# Shaping a nanobody against a bacterial DUF427 protein

Our target is a bacterial protein containing a DUF427 domain. The site is a patch of strands and loops where aromatic side chains sit among polar and charged ones.

Target sequence: MKAIWNNKVIAQSNNTVLVQGNEYFPPDSILKEYFSMTELHTTCPLKGVASYYNINVDGDENLEGAWFYPNPKPGYENISNYVAFWNGIKIEHD

The binder is a nanobody of 114 residues, numbered sequentially rather than by an antibody scheme.

Starting sequence: QVQLQESGGGLVQAGGSLRLSCAASGSISSRNGMGWYRQAPGKQREFVAISGRRPNDPAGSVKGRFTISRDNAKNTVYLQMNSLEPEDTAVYYCNVEGPQGNYWGQGTQVTVSA

At the outset, the binder's Arg31 in CDR1 and Arg53 in CDR2 form salt bridges with target Glu64. In CDR3, Pro99 rests against the target's Tyr52, Trp67 and Trp86. Every structure and outcome here is computed, and none comes from a binding measurement. We compare each candidate with the parent sequence, the best design so far.

## Asn32Ile+Arg53Val

Predicted affinity is far lower for Asn32Ile+Arg53Val. Binder Asn32 only grazes target Trp86, but Arg53 lies against that ring and pairs with target Glu64. The candidate cannot be placed reliably, possibly because valine has neither arginine's reach nor its charge.

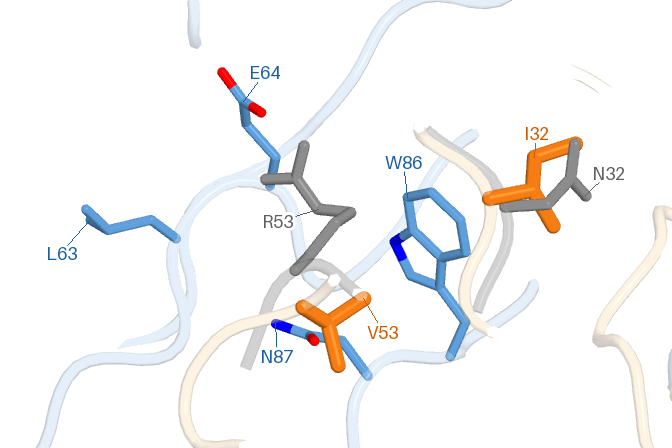
Asn32Ile+Arg53Val overlaid on the parent pose, with old side chains gray, new ones orange, and target residues, including Glu64 and Trp86, blue. Only one of the repeated predictions is pictured each time, with dashes for its possible hydrogen bonds; the text follows the consensus of the predictions, so the two can differ.

## Gly98Asn+Pro99Tyr

With Gly98Asn+Pro99Tyr, predicted affinity decreases sharply. In the parent sequence, this stretch of CDR3 backbone hydrogen-bonds to target Asn22, Lys47 and Tyr69. No dependable complex emerges. Glycine permits unusual backbone angles and proline restricts them, so replacing both may reshape the loop.

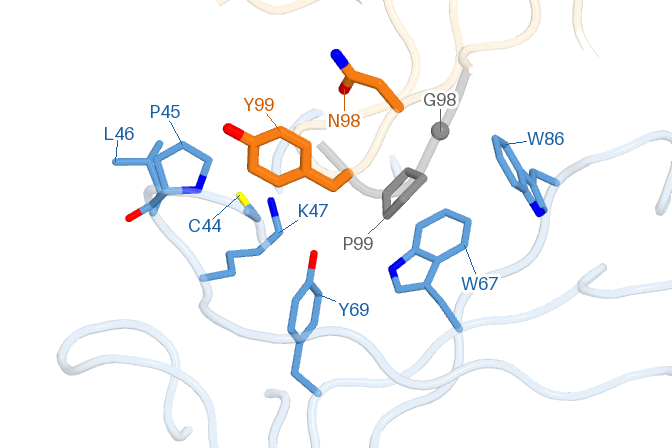
Gly98Asn+Pro99Tyr overlaid on the parent pose, near target Lys47, Trp67 and Tyr69.

## Arg31Tyr+Pro99Leu+Asn102Asp

This candidate is predicted to bind far more weakly. It alters three contact points: binder Arg31 at target Glu64, Pro99 among the aromatic rings, and Asn102 beside target Gln20 and Gly21. Its placement is uncertain, and we cannot apportion the blame.

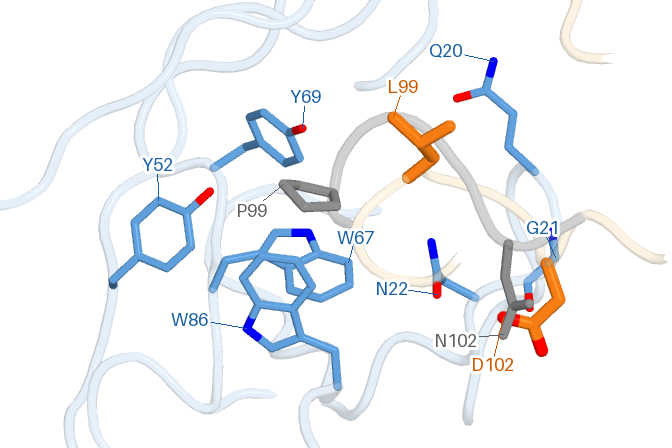
Pro99Leu+Asn102Asp overlaid on the parent pose, near target Gln20, Gly21 and Trp67.

## Arg54Ile+Glu97Thr

Arg54Ile+Glu97Thr lowers predicted affinity. Both original residues hydrogen-bond with target Asn87, and binder Glu97 also leans on target Trp86. Threonine may be too short to do the same, though we have no trustworthy structure to check.

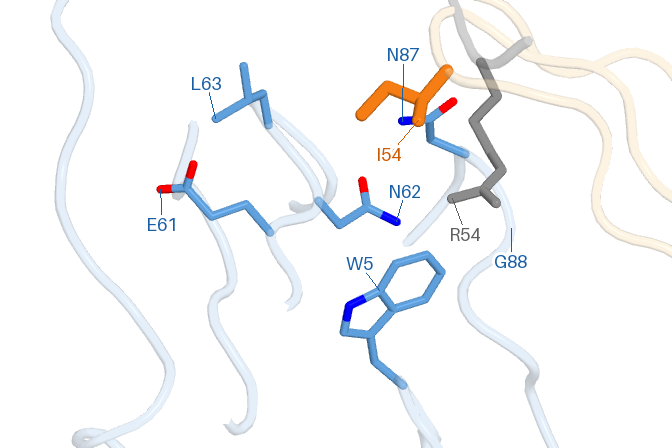
Arg54Ile beside target Asn62, Leu63 and Asn87.

## Arg53Asn+Pro99Leu

For Arg53Asn+Pro99Leu, predicted affinity is much lower. Asparagine cannot keep the salt bridge to target Glu64, and leucine, although hydrophobic, lacks proline's backbone constraint. Either loss could explain why no clear binding arrangement appears.

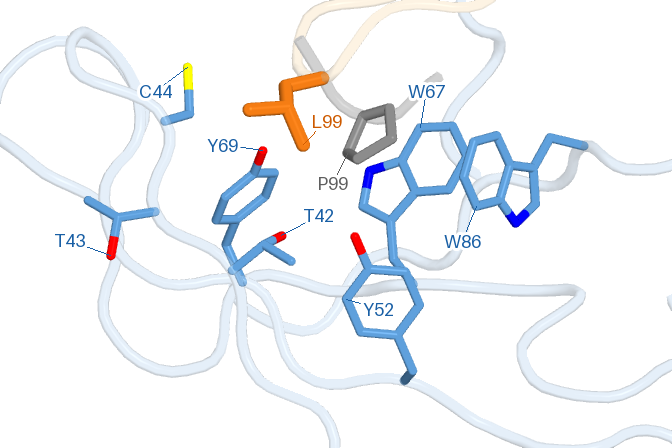
Pro99Leu overlaid on the parent pose, among target Tyr52, Trp67 and Trp86.

## Arg31Phe+Ile50Val+Asp57Tyr

Predicted affinity increases with Arg31Phe+Ile50Val+Asp57Tyr, and this becomes the parent sequence. Binder position 31 gives up its salt bridge to target Glu64 and sets a ring against target Thr42. In CDR2, Val50 now meets target Asn87, while Tyr57 has no consistent partner.

Notice the neighbors. Binder Arg54 takes up a salt bridge with Glu64, which may make Arg31 dispensable. Binder Arg53 trades target Trp86 for Leu40, and binder Gln100 gains a hydrogen bond to the backbone of target Thr43. The credit belongs to the three substitutions together.

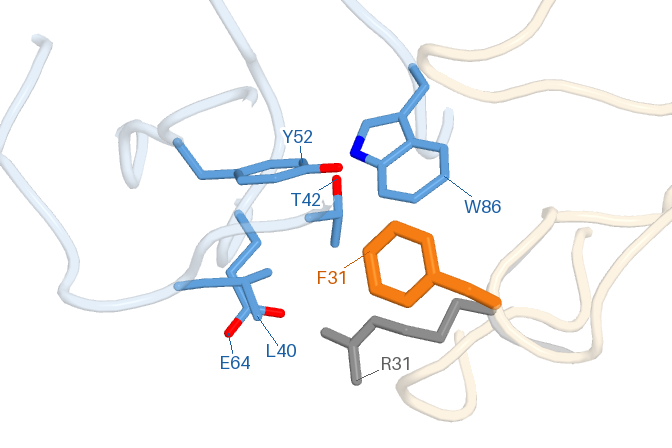
Arg31Phe beside target Leu40, Thr42 and Glu64.

## Glu97Gln+Gln100Asp

Glu97Gln+Gln100Asp is predicted to bind more tightly, so we carry both forward. Binder Gln97 stays against target Trp86 but exchanges the hydrogen bond to target Asn87 for bonds to the target's Asn22 and Phe85 backbone. An amide both donates and accepts hydrogen bonds, which plausibly suits this spot.

Binder Asp100 loses the bond to target Thr43 and only brushes its surroundings, including target Lys47, so its contacts show no obvious benefit. Binder Pro99 also loses its bond to target Tyr69.

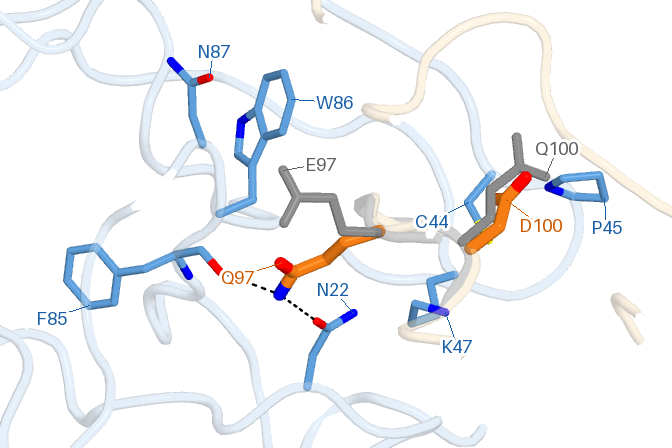
Glu97Gln+Gln100Asp near target Asn22, Lys47, Phe85 and Trp86.

## Gly98Asn+Gly101Val

Predicted affinity decreases steeply with Gly98Asn+Gly101Val. Position 98 loses its backbone hydrogen bond to target Asn22, while binder Gln97 and Asn102 lose theirs to target Phe85 and Gln20. The added bulk seems to displace CDR3, and new contacts elsewhere, with target Trp5, Cys44 and Asn62, do not compensate.

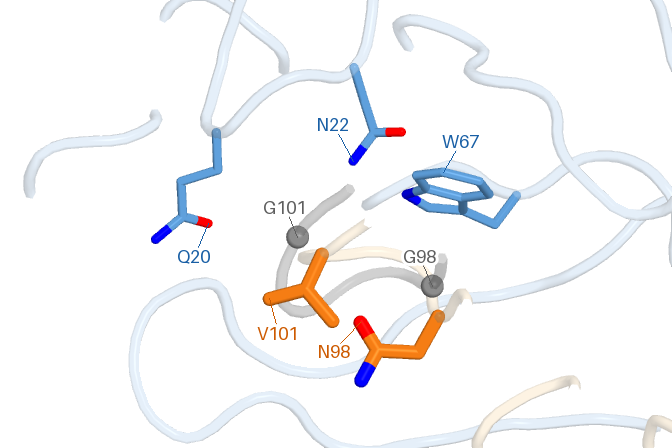
Gly98Asn+Gly101Val beside target Gln20, Asn22 and Trp67.

## Asn32Ala+Gly98Ser

Asn32Ala+Gly98Ser leaves predicted affinity essentially unchanged, and the parent sequence stays. Binder Ala32 skims target Trp86 just as asparagine does, and Ser98 preserves the backbone bond to target Asn22. Position 98 apparently has room for a very small side chain.

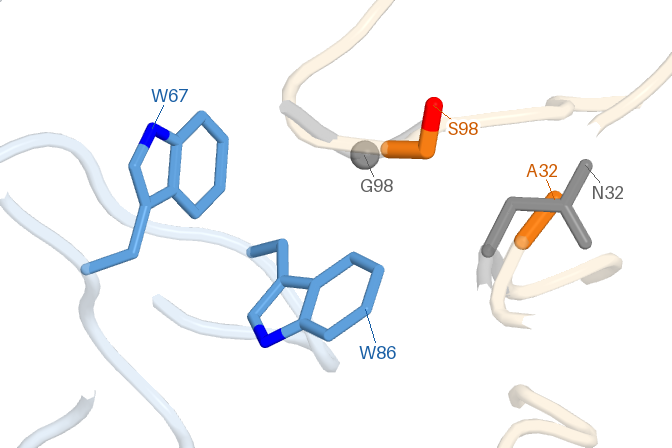
Asn32Ala+Gly98Ser near target Trp67 and Trp86.

## Gly33Asp+Arg53Gly

Gly33Asp+Arg53Gly is predicted to bind much more weakly. The binder shifts, with Asp33 touching target Trp86 and hydrogen-bonding to the backbone of target Asn87. Gly53, however, holds no lasting contact, and the missing salt bridge to target Glu64 may outweigh those gains.

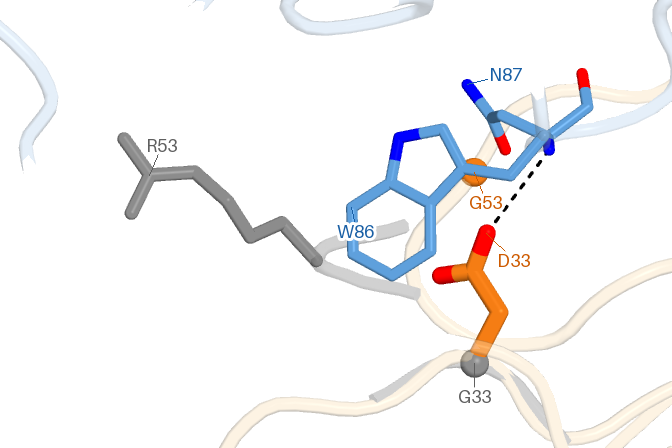
Gly33Asp+Arg53Gly near target Trp86 and Asn87, with the parent binder overlaid on the new pose.

## Gly98Asp+Pro99Gly

Predicted affinity is far lower with Gly98Asp+Pro99Gly. The backbone bonds to target Asn22 and Lys47 disappear, and only glancing contact with target Trp67 remains. Moving the glycine along by one position, at proline's expense, probably sacrifices both loop shape and packing surface.

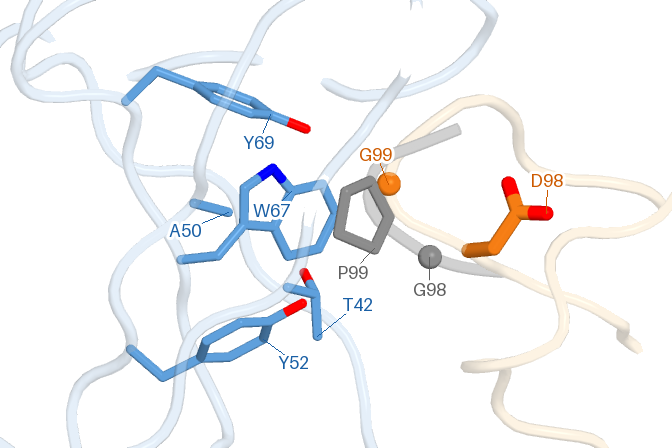
Gly98Asp+Pro99Gly near target Tyr52, Trp67 and Tyr69.

## Val50Ile+Gly52Asp+Arg53Glu

These three CDR2 substitutions decrease predicted affinity greatly. Isoleucine merely restores the starting residue, but the other two put acids where binder Gly52 skirts target Trp86 and Arg53 pairs with target Glu64. Charge repulsion is a reasonable guess, since the candidate has no reliable pose.

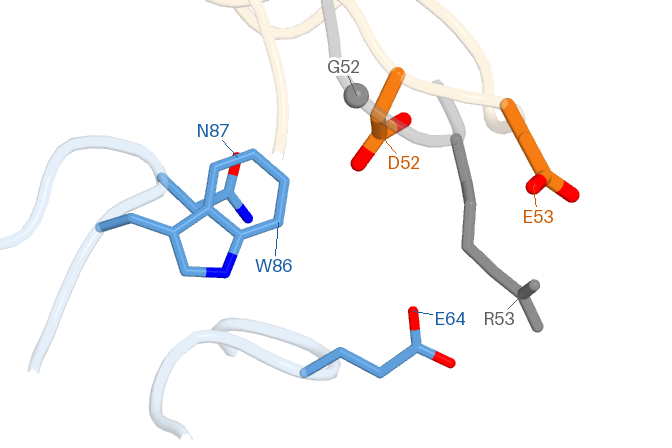
Gly52Asp+Arg53Glu overlaid on the parent pose, near target Glu64, Trp86 and Asn87.

## Gly52Ala+Gly98Phe+Asp100Phe

Here the nanobody is predicted to bind far more weakly. Large rings replace binder Gly98, whose backbone bonds to target Asn22, and Asp100, which lies near target Lys47. Crowding in CDR3 is plausible, but the complex is too uncertain to show it or to excuse Ala52.

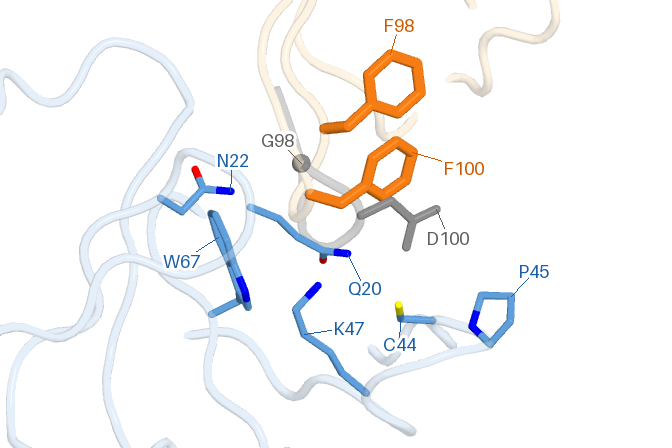
Gly98Phe+Asp100Phe near target Asn22, Lys47 and Trp67.

## Val50Leu+Gln97Tyr+Pro99Trp

A large decrease in predicted affinity follows Val50Leu+Gln97Tyr+Pro99Trp. The parent residues already fit against target Asn87, Trp86 and Trp67, respectively, and each replacement is bigger. No convincing fit is found, perhaps because of that bulk and the loss of glutamine's hydrogen bonds.

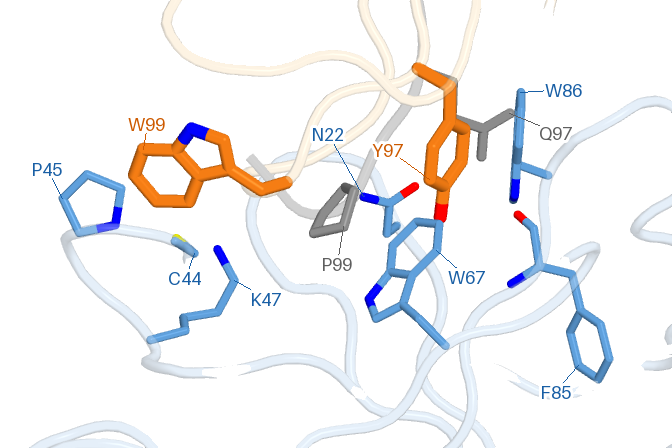
Gln97Tyr+Pro99Trp overlaid on the parent pose, near target Asn22, Trp67 and Trp86.

## Gly33Ala+Pro55Asn

Predicted affinity is higher for Gly33Ala+Pro55Asn, which becomes the parent sequence. In CDR1, alanine's methyl group turns a faint touch on target Trp86 into real packing. In CDR2, Asn55 only grazes target Leu63, but nearby Arg54 gains packing with target Glu64, and Tyr57 settles against target Trp5 and Asn62.

The methyl may fill a small gap while removing proline lets CDR2 adjust, though we cannot separate the two effects. Hydrogen bonds from binder Gln44 to target Lys90 and binder Asn56 to target Asn87 are lost along the way.

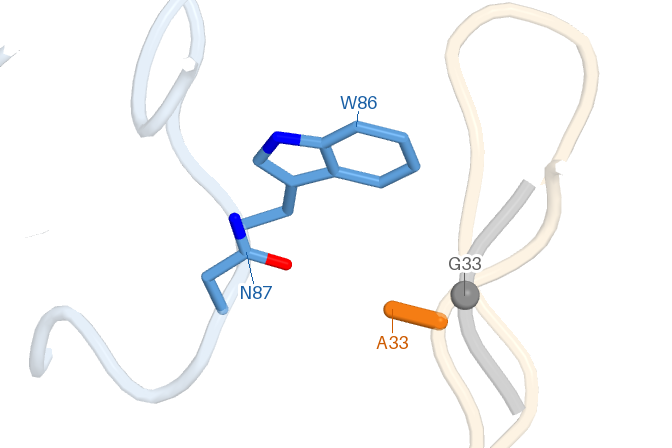
Gly33Ala beside target Trp86 and Asn87.

## Arg54Pro+Pro99Val

With Arg54Pro+Pro99Val, predicted affinity is much lower. Binder Arg54 lies along target Leu63 and pairs with target Glu64, while Pro99 engages target Lys47 and Trp67. The candidate cannot be positioned with confidence; the lost charge and altered constraints on two loops may all contribute.

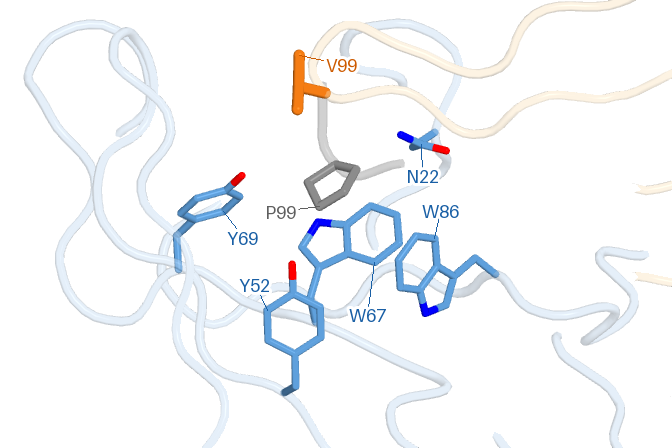
Pro99Val overlaid on the parent pose, near target Tyr52, Trp67 and Trp86.

## Asp100Ser+Gly101Leu

Asp100Ser+Gly101Leu is predicted to bind more weakly. In the current parent sequence, Asp100 forms a salt bridge with target Lys47 and a backbone hydrogen bond to target Gln20. Serine keeps neither, leucine adds no firm contact, and binder Asn102 loses its backbone bond to Gln20. These polar losses probably account for the decrease.

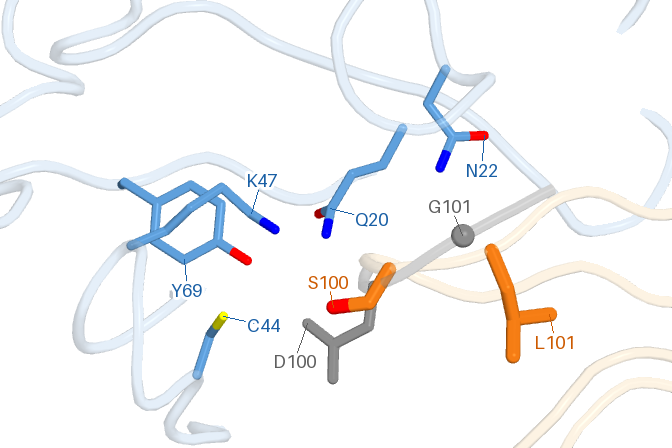
Asp100Ser+Gly101Leu near target Gln20, Asn22 and Lys47.

## Arg54Gln+Pro99Glu

Predicted affinity decreases sharply for Arg54Gln+Pro99Glu. Neutral Gln54 loses the salt bridge to target Glu64, and Glu99 gives up proline's hold on target Lys47 and Trp67. The disturbance appears to spread, as binder Phe31 leaves target Leu40 and Trp86, and binder Asp100 loses its salt bridge.

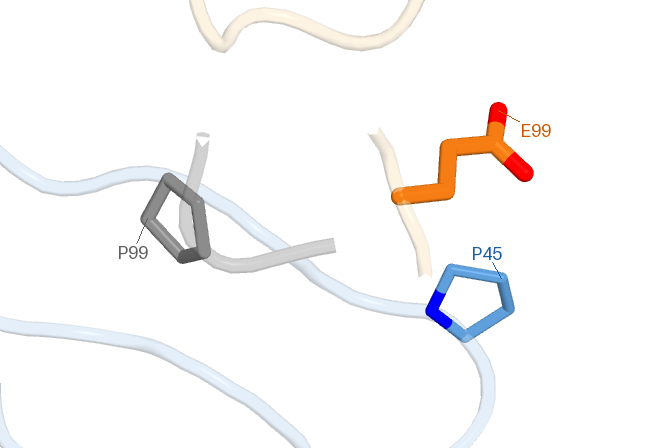
Pro99Glu near target Pro45, with the parent binder overlaid on the new pose.

## Phe31Ser+Gly52Leu+Tyr57Pro

This combination has far lower predicted affinity. Binder Phe31 spans the target's Leu40, Thr42, Tyr52 and Trp86, whereas serine retains only Thr42. Pro57 keeps none of tyrosine's contacts, and binder Arg53 loses its salt bridge. Leu52 does reach target Trp86 and Asn87, but that seems a poor exchange for two aromatic rings.

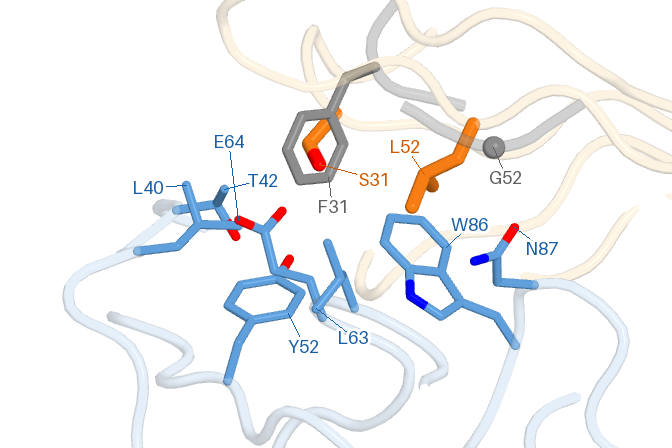
Phe31Ser+Gly52Leu near target Leu40, Thr42, Trp86 and Asn87.

## The design with Arg31Phe+Gly33Ala+Ile50Val+Pro55Asn+Asp57Tyr+Glu97Gln+Gln100Asp

The best design carries these seven substitutions. Its predicted affinity is far higher than that of the starting nanobody, and its interface is modelled with confidence.

Final sequence: QVQLQESGGGLVQAGGSLRLSCAASGSISSFNAMGWYRQAPGKQREFVAVSGRRNNYPAGSVKGRFTISRDNAKNTVYLQMNSLEPEDTAVYYCNVQGPDGNYWGQGTQVTVSA

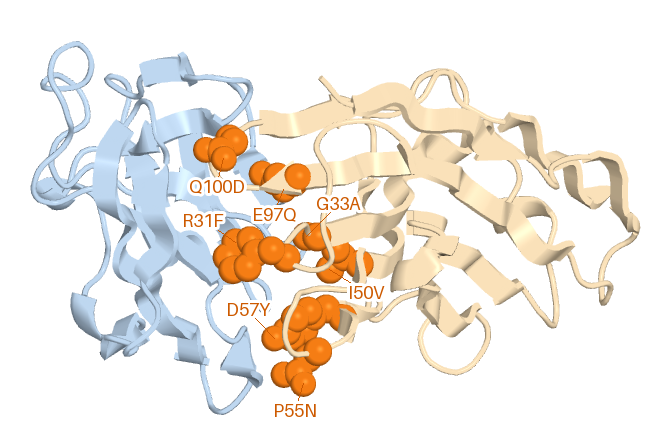
The final complex, with the target pale blue, the binder pale orange, and side chains that differ from the start as orange spheres.

So what does this target want? Because the substitutions come in groups, our reading of each position is an inference. The predictions favor aromatic rings at two binder positions: Phe31 over the target's Leu40, Thr42, Tyr52 and Trp86, and Tyr57 against the target's Trp5, Asn62 and Asn87, with a hydrogen bond to its Leu63 backbone. They favor compact nonpolar residues, Ala33 and Val50, against target Trp86 and Asn87, and arginines at binder positions 53 and 54 to pair with target Glu64.

In CDR3, they favor Gln97 for hydrogen bonds to target Asn22 and Phe85, glycine or serine at 98, and Pro99 against target Trp67. Binder Asp100 complements target Lys47, and binder Asn102 bonds to the target's Gln20 and Gly21 backbone.

The predictions disfavor candidates that replace Pro99 or either CDR2 arginine, put something larger than serine at 98, or add side chains at binder Gly52 or Gly101. Above all, they favor keeping the shape of CDR3 and the positive charge facing target Glu64, with added packing around them.